Antibody mutations against a PAAR domain-containing protein

The target is a PAAR domain-containing protein from Pseudomonadota, possibly just one domain of it, and the binder is an antibody Fv.

Target sequence: MKVPACLGDPTSHGGKIITASSSYVFHSRKAAVLDDLVSCPIHGDNPIVESGDGFSDEGRSLVVSGCRSRCGAVVLPGDAGVTIR

Starting antibody: VH: DVQLQESGPSLVKPSQTLSLTCSVTGDSITSSAWSWIRKFPGNRLEYMGYVASDGTTDYNPSLKSRISITRDTSKNQYYLDLNSVTTEDTATYYCANLNKNYWGQGTLVTVSA VL: DIVLTQSPATLSVTPGNSVSLSCRASQSVLDVLHWYQQKSHESPRLLIKYASERMSGIPSRFSGSGSGTDFTLSINSVETEDFGMYFCQQSFELPLTFGGGTKLEIK

Here is the predicted structure of the unmutated complex.
Amino acid sequence: MKVPACLGDPTSHGGKIITASSSYVFHSRKAAVLDDLVSCPIHGDNPIVESGDGFSDEGRSLVVSGCRSRCGAVVLPGDAGVTIR
Amino acid sequence: DVQLQESGPSLVKPSQTLSLTCSVTGDSITSSAWSWIRKFPGNRLEYMGYVASDGTTDYNPSLKSRISITRDTSKNQYYLDLNSVTTEDTATYYCANLNKNYWGQGTLVTVSA
Amino acid sequence: DIVLTQSPATLSVTPGNSVSLSCRASQSVLDVLHWYQQKSHESPRLLIKYASERMSGIPSRFSGSGSGTDFTLSINSVETEDFGMYFCQQSFELPLTFGGGTKLEIK
């Protein structure tokens, strides 16, 4: 099962999720949906263009770890993995 | 009007540390990430690394522990240190902001005994 | 590391003719491939980002195409100011890598 991606989660390009437009909160951080933004040191802010299947917030699919942004960055799990099973 | 200017020695002896400064005017170095890129004789370009707005760094694994990129936000400058250089480190060194497409003019550094 | 192979290494052309420059990636980079021009004694100049997005101020005679592993920079009706080096660069995956370049020279 894929982990929901939340505000502040890192990316493989050294950036992080900087917007999270869903109503879901995991460990006090909002979950991101398709078209939410990541920052990128290389490419600047750009949208997440992939999302998970099967879980949505008002018609917008939640982003999960492993999803990519426009610049090709992969969303990585946040530090909350120590407390999540 | 943003300008990047490389400065430092043009000649470095083998085994020494190559140290360069990039001076940035017209933008703040804390506003985004800033990179070093070099061009070898024969026109091969190599990404060296960056320092990001929050001060974190990324380095090309090919340079391993030889590279350090630092900054001084009060001077609006960032720096390259490349340790234990050899003649193979002879190149033109550029500072750049790839996100905003800013480039310095480049500075040739020759490594020679 | 992702290797970018540019061909040909040198391309001789009479001004007014059109040319195509090739860049092949060792693995898919999606469309996260950019084209730079570098003239003698100058810094690299970004022409095309994301395979096909021409930068502001770049003449319309420059265009890019491709995705995955095969990319092309096209220059329609080459002008004398276009001579110099052309590099492709991928930023899909760190470390960033550049192609070996194509030299465009007058025939």
């Amino acid at each position: 099962m894929k982990v929901p991606a939340c505000l502040g989660d890192p990316t493989s390009h050294g950036g992080k999720i900087i917007t999270a437009s869903s109503s879901y909160v995991f460990h006090s951080r909002k979950a991101a949906v398709l078209d939410d933004l990541v920052s990128c040191p290389i490419h600047g802010d750009n949208p997440i263009v992939e999302s998970g299947d099967g879980f949505s917030d008002e018609g917008r699919s939640l982003v999960v770890s492993g999803c990519r942004s426009r610049c090709g960055a992969v969303v990585l799990p946040g530090d909350a993995g120590v407390t999540i099973r | 009007d943003v300008q990047l200017q490389e400065s430092g020695p043009s000649l470095v002896k083998p085994s020494q540390t190559l140290s360069l400064t990039c001076s940035v005017t017209g933008d703040s170095i804390t506003s985004s990430a800033w990179s070093w890129i070099r061009k070898f004789p024969g026109n091969r370009l190599e990404y060296m690394g960056y320092v990001a707005s929050d001060g974190t760094t990324d380095y090309n694994p090919s340079l391993k522990s030889r590279i350090s990129i630092t900054r001084d936000t009060s001077k609006n400058q960032y720096y390259l240190d490349l340790n234990s250089v050899t003649t193979e480190d002879t190149a033109t060194y550029y500072c750049a902001n790839l996100n905003k497409n800013y480039w310095g003019q480049g500075t040739l550094v020759t490594v020679s005994a | 590391d992702i290797v970018l192979t540019q061909s040909p290494a040198t391309l001789s052309v009479t001004p007014g003719n059109s040319v195509s420059l090739s860049c092949r990636a060792s693995q898919s980079v999606l469309d996260v491939l950019h084209w730079y021009q570098q003239k003698s004694h100058e810094s690299p100049r970004l022409l095309i980002k994301y395979a096909s997005e021409r930068m502001s101020g770049i003449p319309s005679r420059f265009s890019g195409s491709g995705s995955g592993t095969d990319f092309t920079l096209s220059i329609n009706s080459v002008e004398t100011e276009d001579f110099g080096m052309y590099f492709c660069q991928q930023s899909f995956e760190l470390p960033l890598t550049f192609g070996g370049g194509t030299k465009l020279e007058i025939k």

The site consists of target loop residues S12, H13, C40 to G44, R70 and C71, plus strand residues G14, R68 and G72. Antibody residues carry H: or L: for the heavy or light chain and are numbered sequentially along each. Residues without a prefix, such as histidine H43, are the target's. Every structure and binding outcome here comes from computation, not experiment. Each variant is built on the current lead, initially the starting antibody, and compared with it.

What does L:S91D, in CDR-L3, do to binding?

Result: Predicted affinity is much lower. The serine lies against H43 and hydrogen-bonds to it, whereas aspartate yields no reliable model of the complex. Burying a negative charge here probably costs more than pairing with histidine can repay.

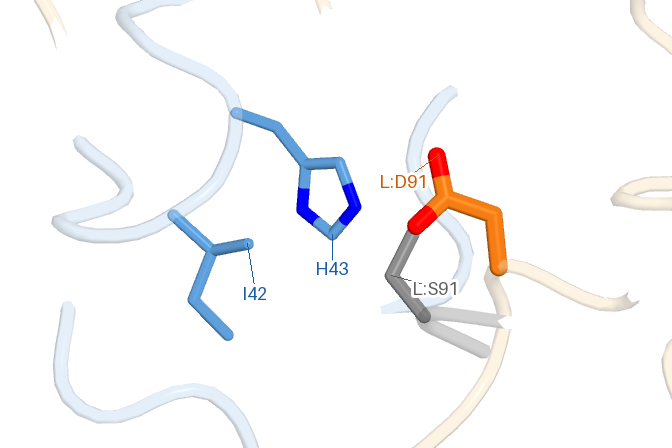
L:S91D is shown near I42 and H43, with the old side chain gray, the new one orange and target residues blue. Each close-up shows one of several predicted models, with close polar atoms joined by dashes; the discussion ignores those that don't recur across predictions.

How does L:L30E, in CDR-L1, fare?

Result: It comes out far behind in the prediction. The leucine only grazes R68. Glutamate might seem a natural partner for that arginine, but the variant cannot be placed on the target with confidence. So faint a contact does not explain the loss.

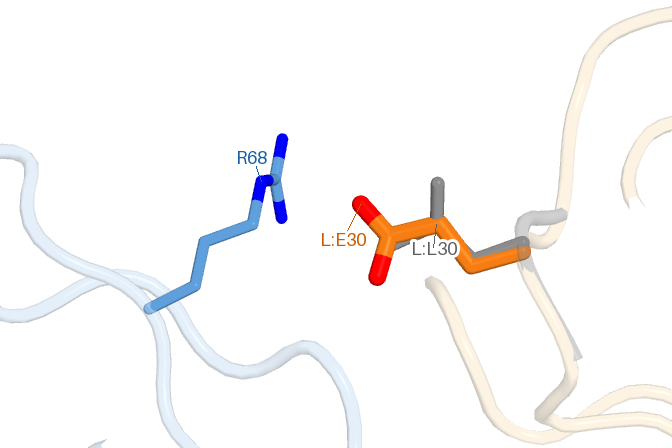
L:L30E appears with R68, the variant overlaid on the earlier design's pose.

What happens with H:N99Q, in CDR-H3?

Result: It is predicted to improve binding and becomes the current lead. Both residues form a backbone-to-backbone hydrogen bond with I42 and rest against H43. Asparagine also hydrogen-bonds to the G44 backbone, while glutamine packs against G44 instead. The extra methylene may let a neutral side chain fit this loop more closely.

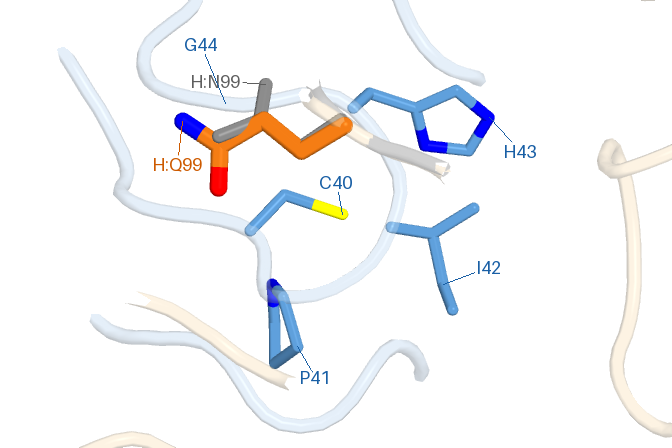
H:N99Q is drawn with C40, P41, I42, H43 and G44.

What is the effect of L:Y50F, in CDR-L2?

Result: The mutation is predicted to be harmful. Tyrosine touches R70 and C71, but phenylalanine keeps only R70. Elsewhere, I42 loses its backbone hydrogen bond with H:Q99 and its contact with L:L96. The hydroxyl apparently helps seat the antibody, although it has no identified hydrogen bond to the target.

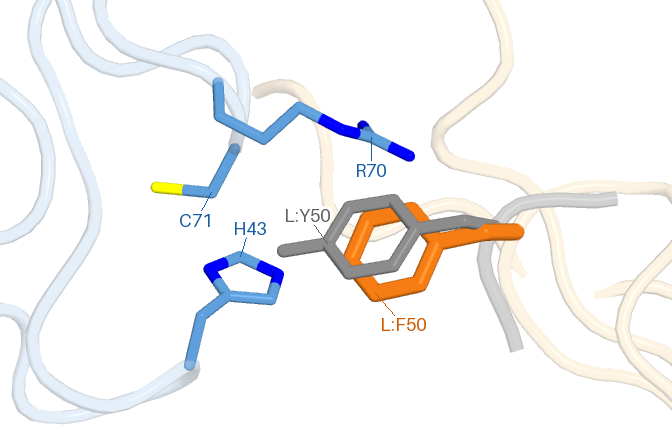
L:Y50F is shown beside H43, R70 and C71.

How does L:L96G, in CDR-L3, compare?

Result: It is predicted to impair binding severely. Leucine makes a hydrophobic contact with I42, and with glycine no dependable bound arrangement emerges. Removing the side chain probably leaves a cavity and loosens the loop.

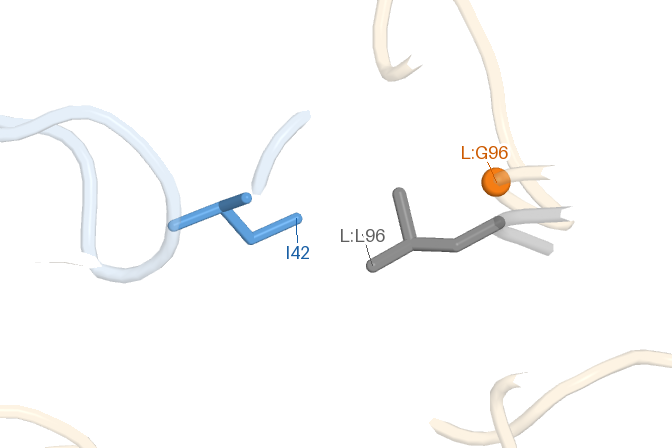
L:L96G is drawn next to I42.

What follows from L:S91T, in CDR-L3?

Result: Predicted affinity is higher, and this variant takes over as the current lead. Threonine retains serine's packing and hydrogen bond with H43 and also reaches I42, though a bond from this position's backbone to H13 disappears. Its methyl group plausibly adds nonpolar contact while preserving the neutral hydroxyl that aspartate lacks.

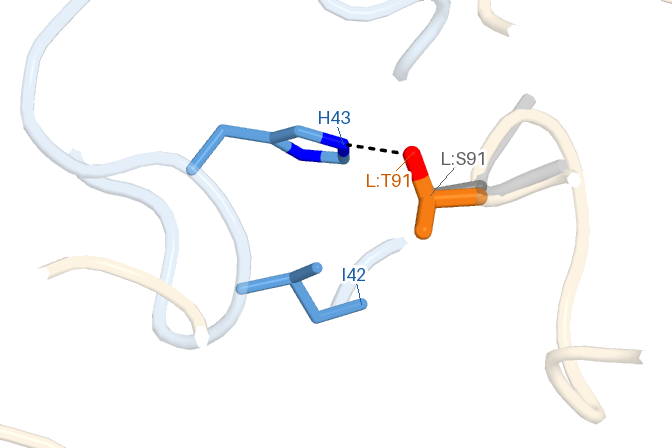
L:S91T appears with I42 and H43.

What does L:L30F, in CDR-L1, do?

Result: It comes out behind in the prediction. Phenylalanine, like leucine, only brushes R68, so the contacts offer no explanation. Since both a charged and an aromatic replacement do worse, leucine may help shape its own loop.

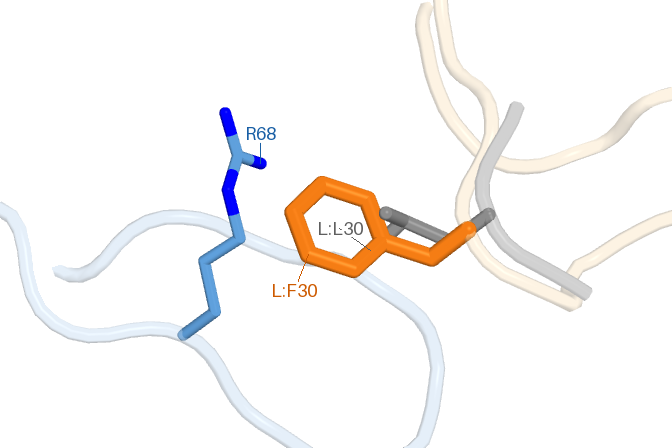
L:L30F is shown with R68.

How does H:Q99R, in CDR-H3, fare?

Result: A large drop in affinity is predicted. Arginine still lies against H43 and G44 and touches I42, but glutamine's backbone hydrogen bond with I42 is gone. The longer, charged side chain may push the backbones out of alignment.

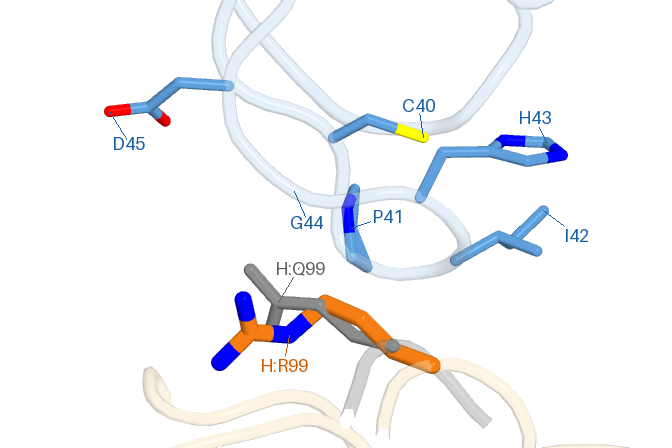
H:Q99R is drawn with the target stretch from C40 to D45.

What happens with H:L98M, in CDR-H3?

Result: The mutation is predicted to be harmless, with no clear gain, so the current lead stays. Leucine and methionine both just skim I42. Exchanging similarly sized hydrophobic residues seems to matter little at such a marginal contact.

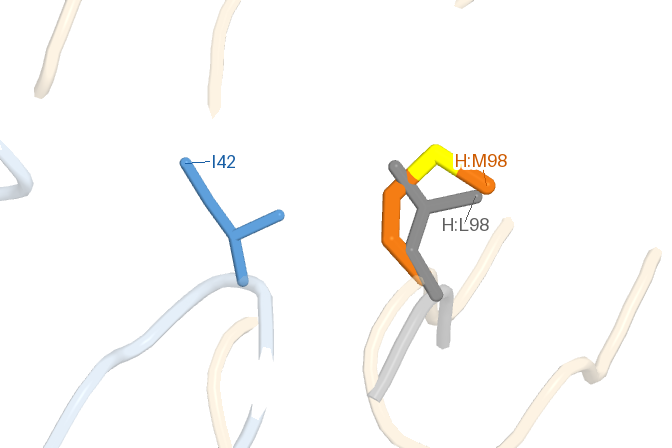
H:L98M is shown near I42.

What is the effect of L:F92W, in CDR-L3?

Result: It is predicted to be very harmful. Both rings lie against R68 and G72, and both residues hydrogen-bond through their backbone to H13. The unchanged contacts do not account for the drop, though the larger indole may fit this surface poorly.

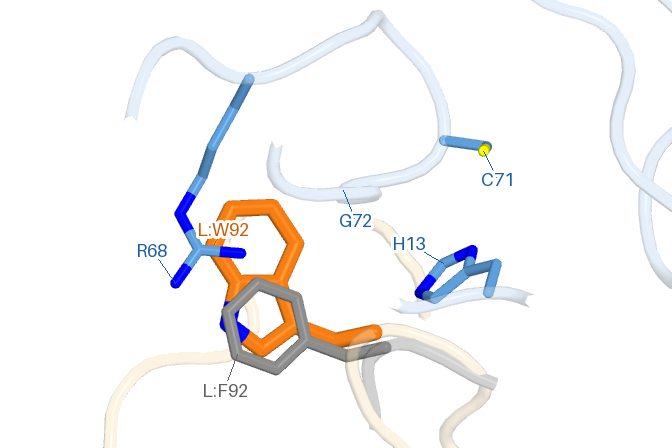
L:F92W appears among H13, R68, C71 and G72.

How does L:Y50P, in CDR-L2, compare?

Result: Predicted affinity is far lower. Proline makes no lasting target contact where tyrosine covers R70 and C71. The salt bridge from L:E53 to R70 also goes, as do the H:Q99 backbone bond with I42 and its packing against G44. Losing the ring and constraining the backbone probably shift the wider interface.

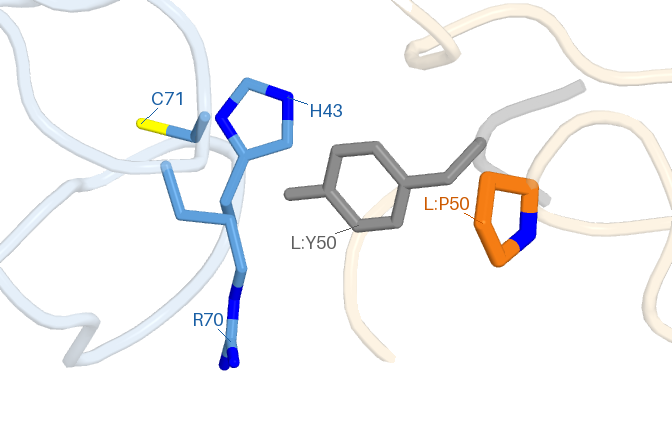
L:Y50P is drawn with H43, R70 and C71.

What follows from L:V32L, in CDR-L1?

Result: The variant falls well behind in the prediction. Leucine touches C71 as valine does, but its surroundings change. L:Y50 trades R70 for H43, L:E53 loses its salt bridge to R70, and H:Q99 merely touches I42 instead of hydrogen-bonding to it. One extra carbon may be enough to crowd these neighbors out of place.

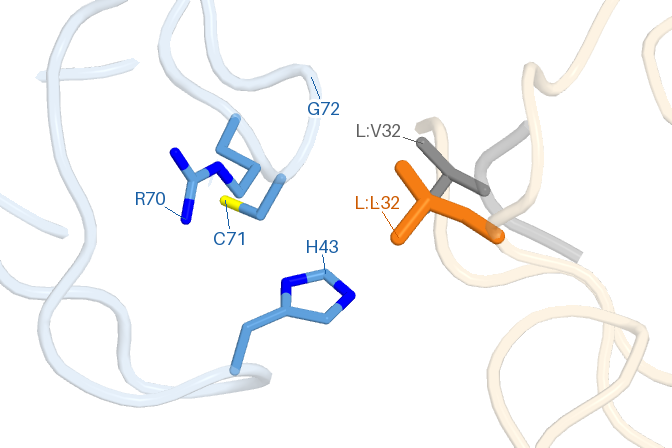
L:V32L is shown with H43, R70, C71 and G72.

What does L:H34D, in CDR-L1, do?

Result: It is predicted to be helpful and becomes the current lead. The histidine has only a glancing contact with H43, and aspartate has no persistent target contact. Direct contacts therefore do not explain the gain. A smaller, acidic side chain might ease crowding or offer H43 a better electrostatic environment.

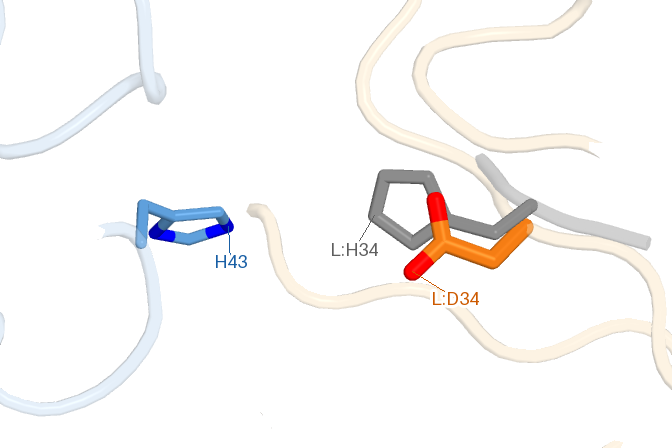
L:H34D appears beside the target's H43.

How does L:L96K, in CDR-L3, fare?

Result: It is predicted to impair binding greatly. Lysine still reaches I42, as leucine does, but nearby L:L94 loses contact with H13. A positive charge is probably poorly accommodated in this hydrophobic spot.

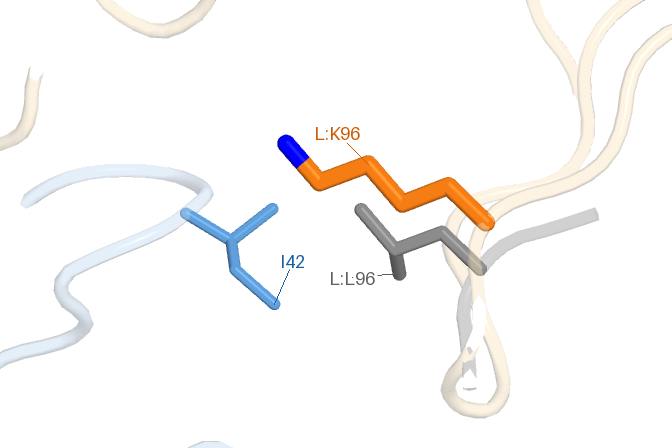
L:L96K is drawn with I42.

What happens with L:L96I, in CDR-L3?

Result: Predicted affinity is essentially unchanged, and the current lead keeps leucine. Isoleucine preserves the contact with I42. Set beside glycine and lysine, this suggests that nonpolar bulk matters more here than exact branching.

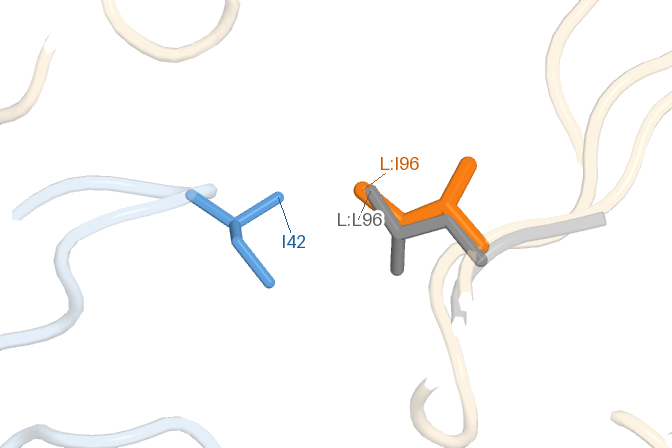
L:L96I is shown next to I42.

The best design overall carries H:N99Q/L:H34D/L:S91T. It comes out far ahead of the starting antibody in the prediction, with a confidently modelled interface.

Final antibody: VH: DVQLQESGPSLVKPSQTLSLTCSVTGDSITSSAWSWIRKFPGNRLEYMGYVASDGTTDYNPSLKSRISITRDTSKNQYYLDLNSVTTEDTATYYCANLQKNYWGQGTLVTVSA VL: DIVLTQSPATLSVTPGNSVSLSCRASQSVLDVLDWYQQKSHESPRLLIKYASERMSGIPSRFSGSGSGTDFTLSINSVETEDFGMYFCQQTFELPLTFGGGTKLEIK

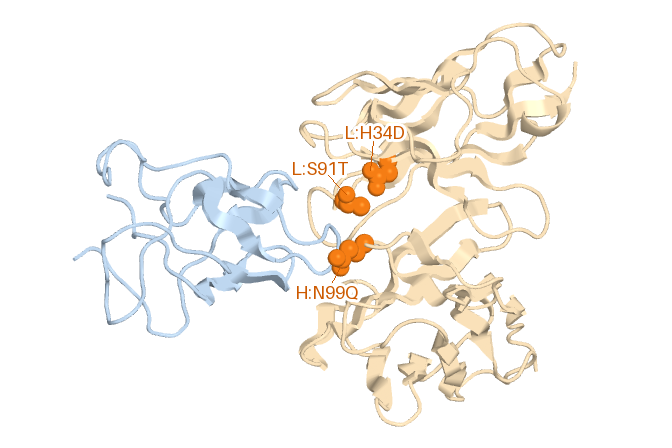
The whole final complex is shown with the target pale blue, the binder pale orange and side chains that differ from the start as orange spheres.

The predictions favor a close, largely uncharged fit around the target's P41 to G44 loop. That means glutamine at H:99, with its backbone bonded to I42, threonine at L:91 against I42 and H43, and leucine or isoleucine at L:96. H:A33 and H:Y50 cover P41, while H:Y50 and L:L94 also engage H13 and I42, although these positions are untested. Just outside the direct contacts, aspartate is preferred to histidine at L:34, and H:98 accepts leucine or methionine.

Around R68 to G72, the predictions favor tyrosine at L:50, a compact valine at L:32, phenylalanine at L:92 and leucine at L:30. The acidic L:D31 and L:E53, also untested, form salt bridges with R70. The changes to avoid, by these predictions, are the charged replacements tried at L:30, L:91, L:96 and H:99, extra bulk at L:30, L:32 or L:92, and removal of the L:96 side chain or of the ring or hydroxyl of L:Y50.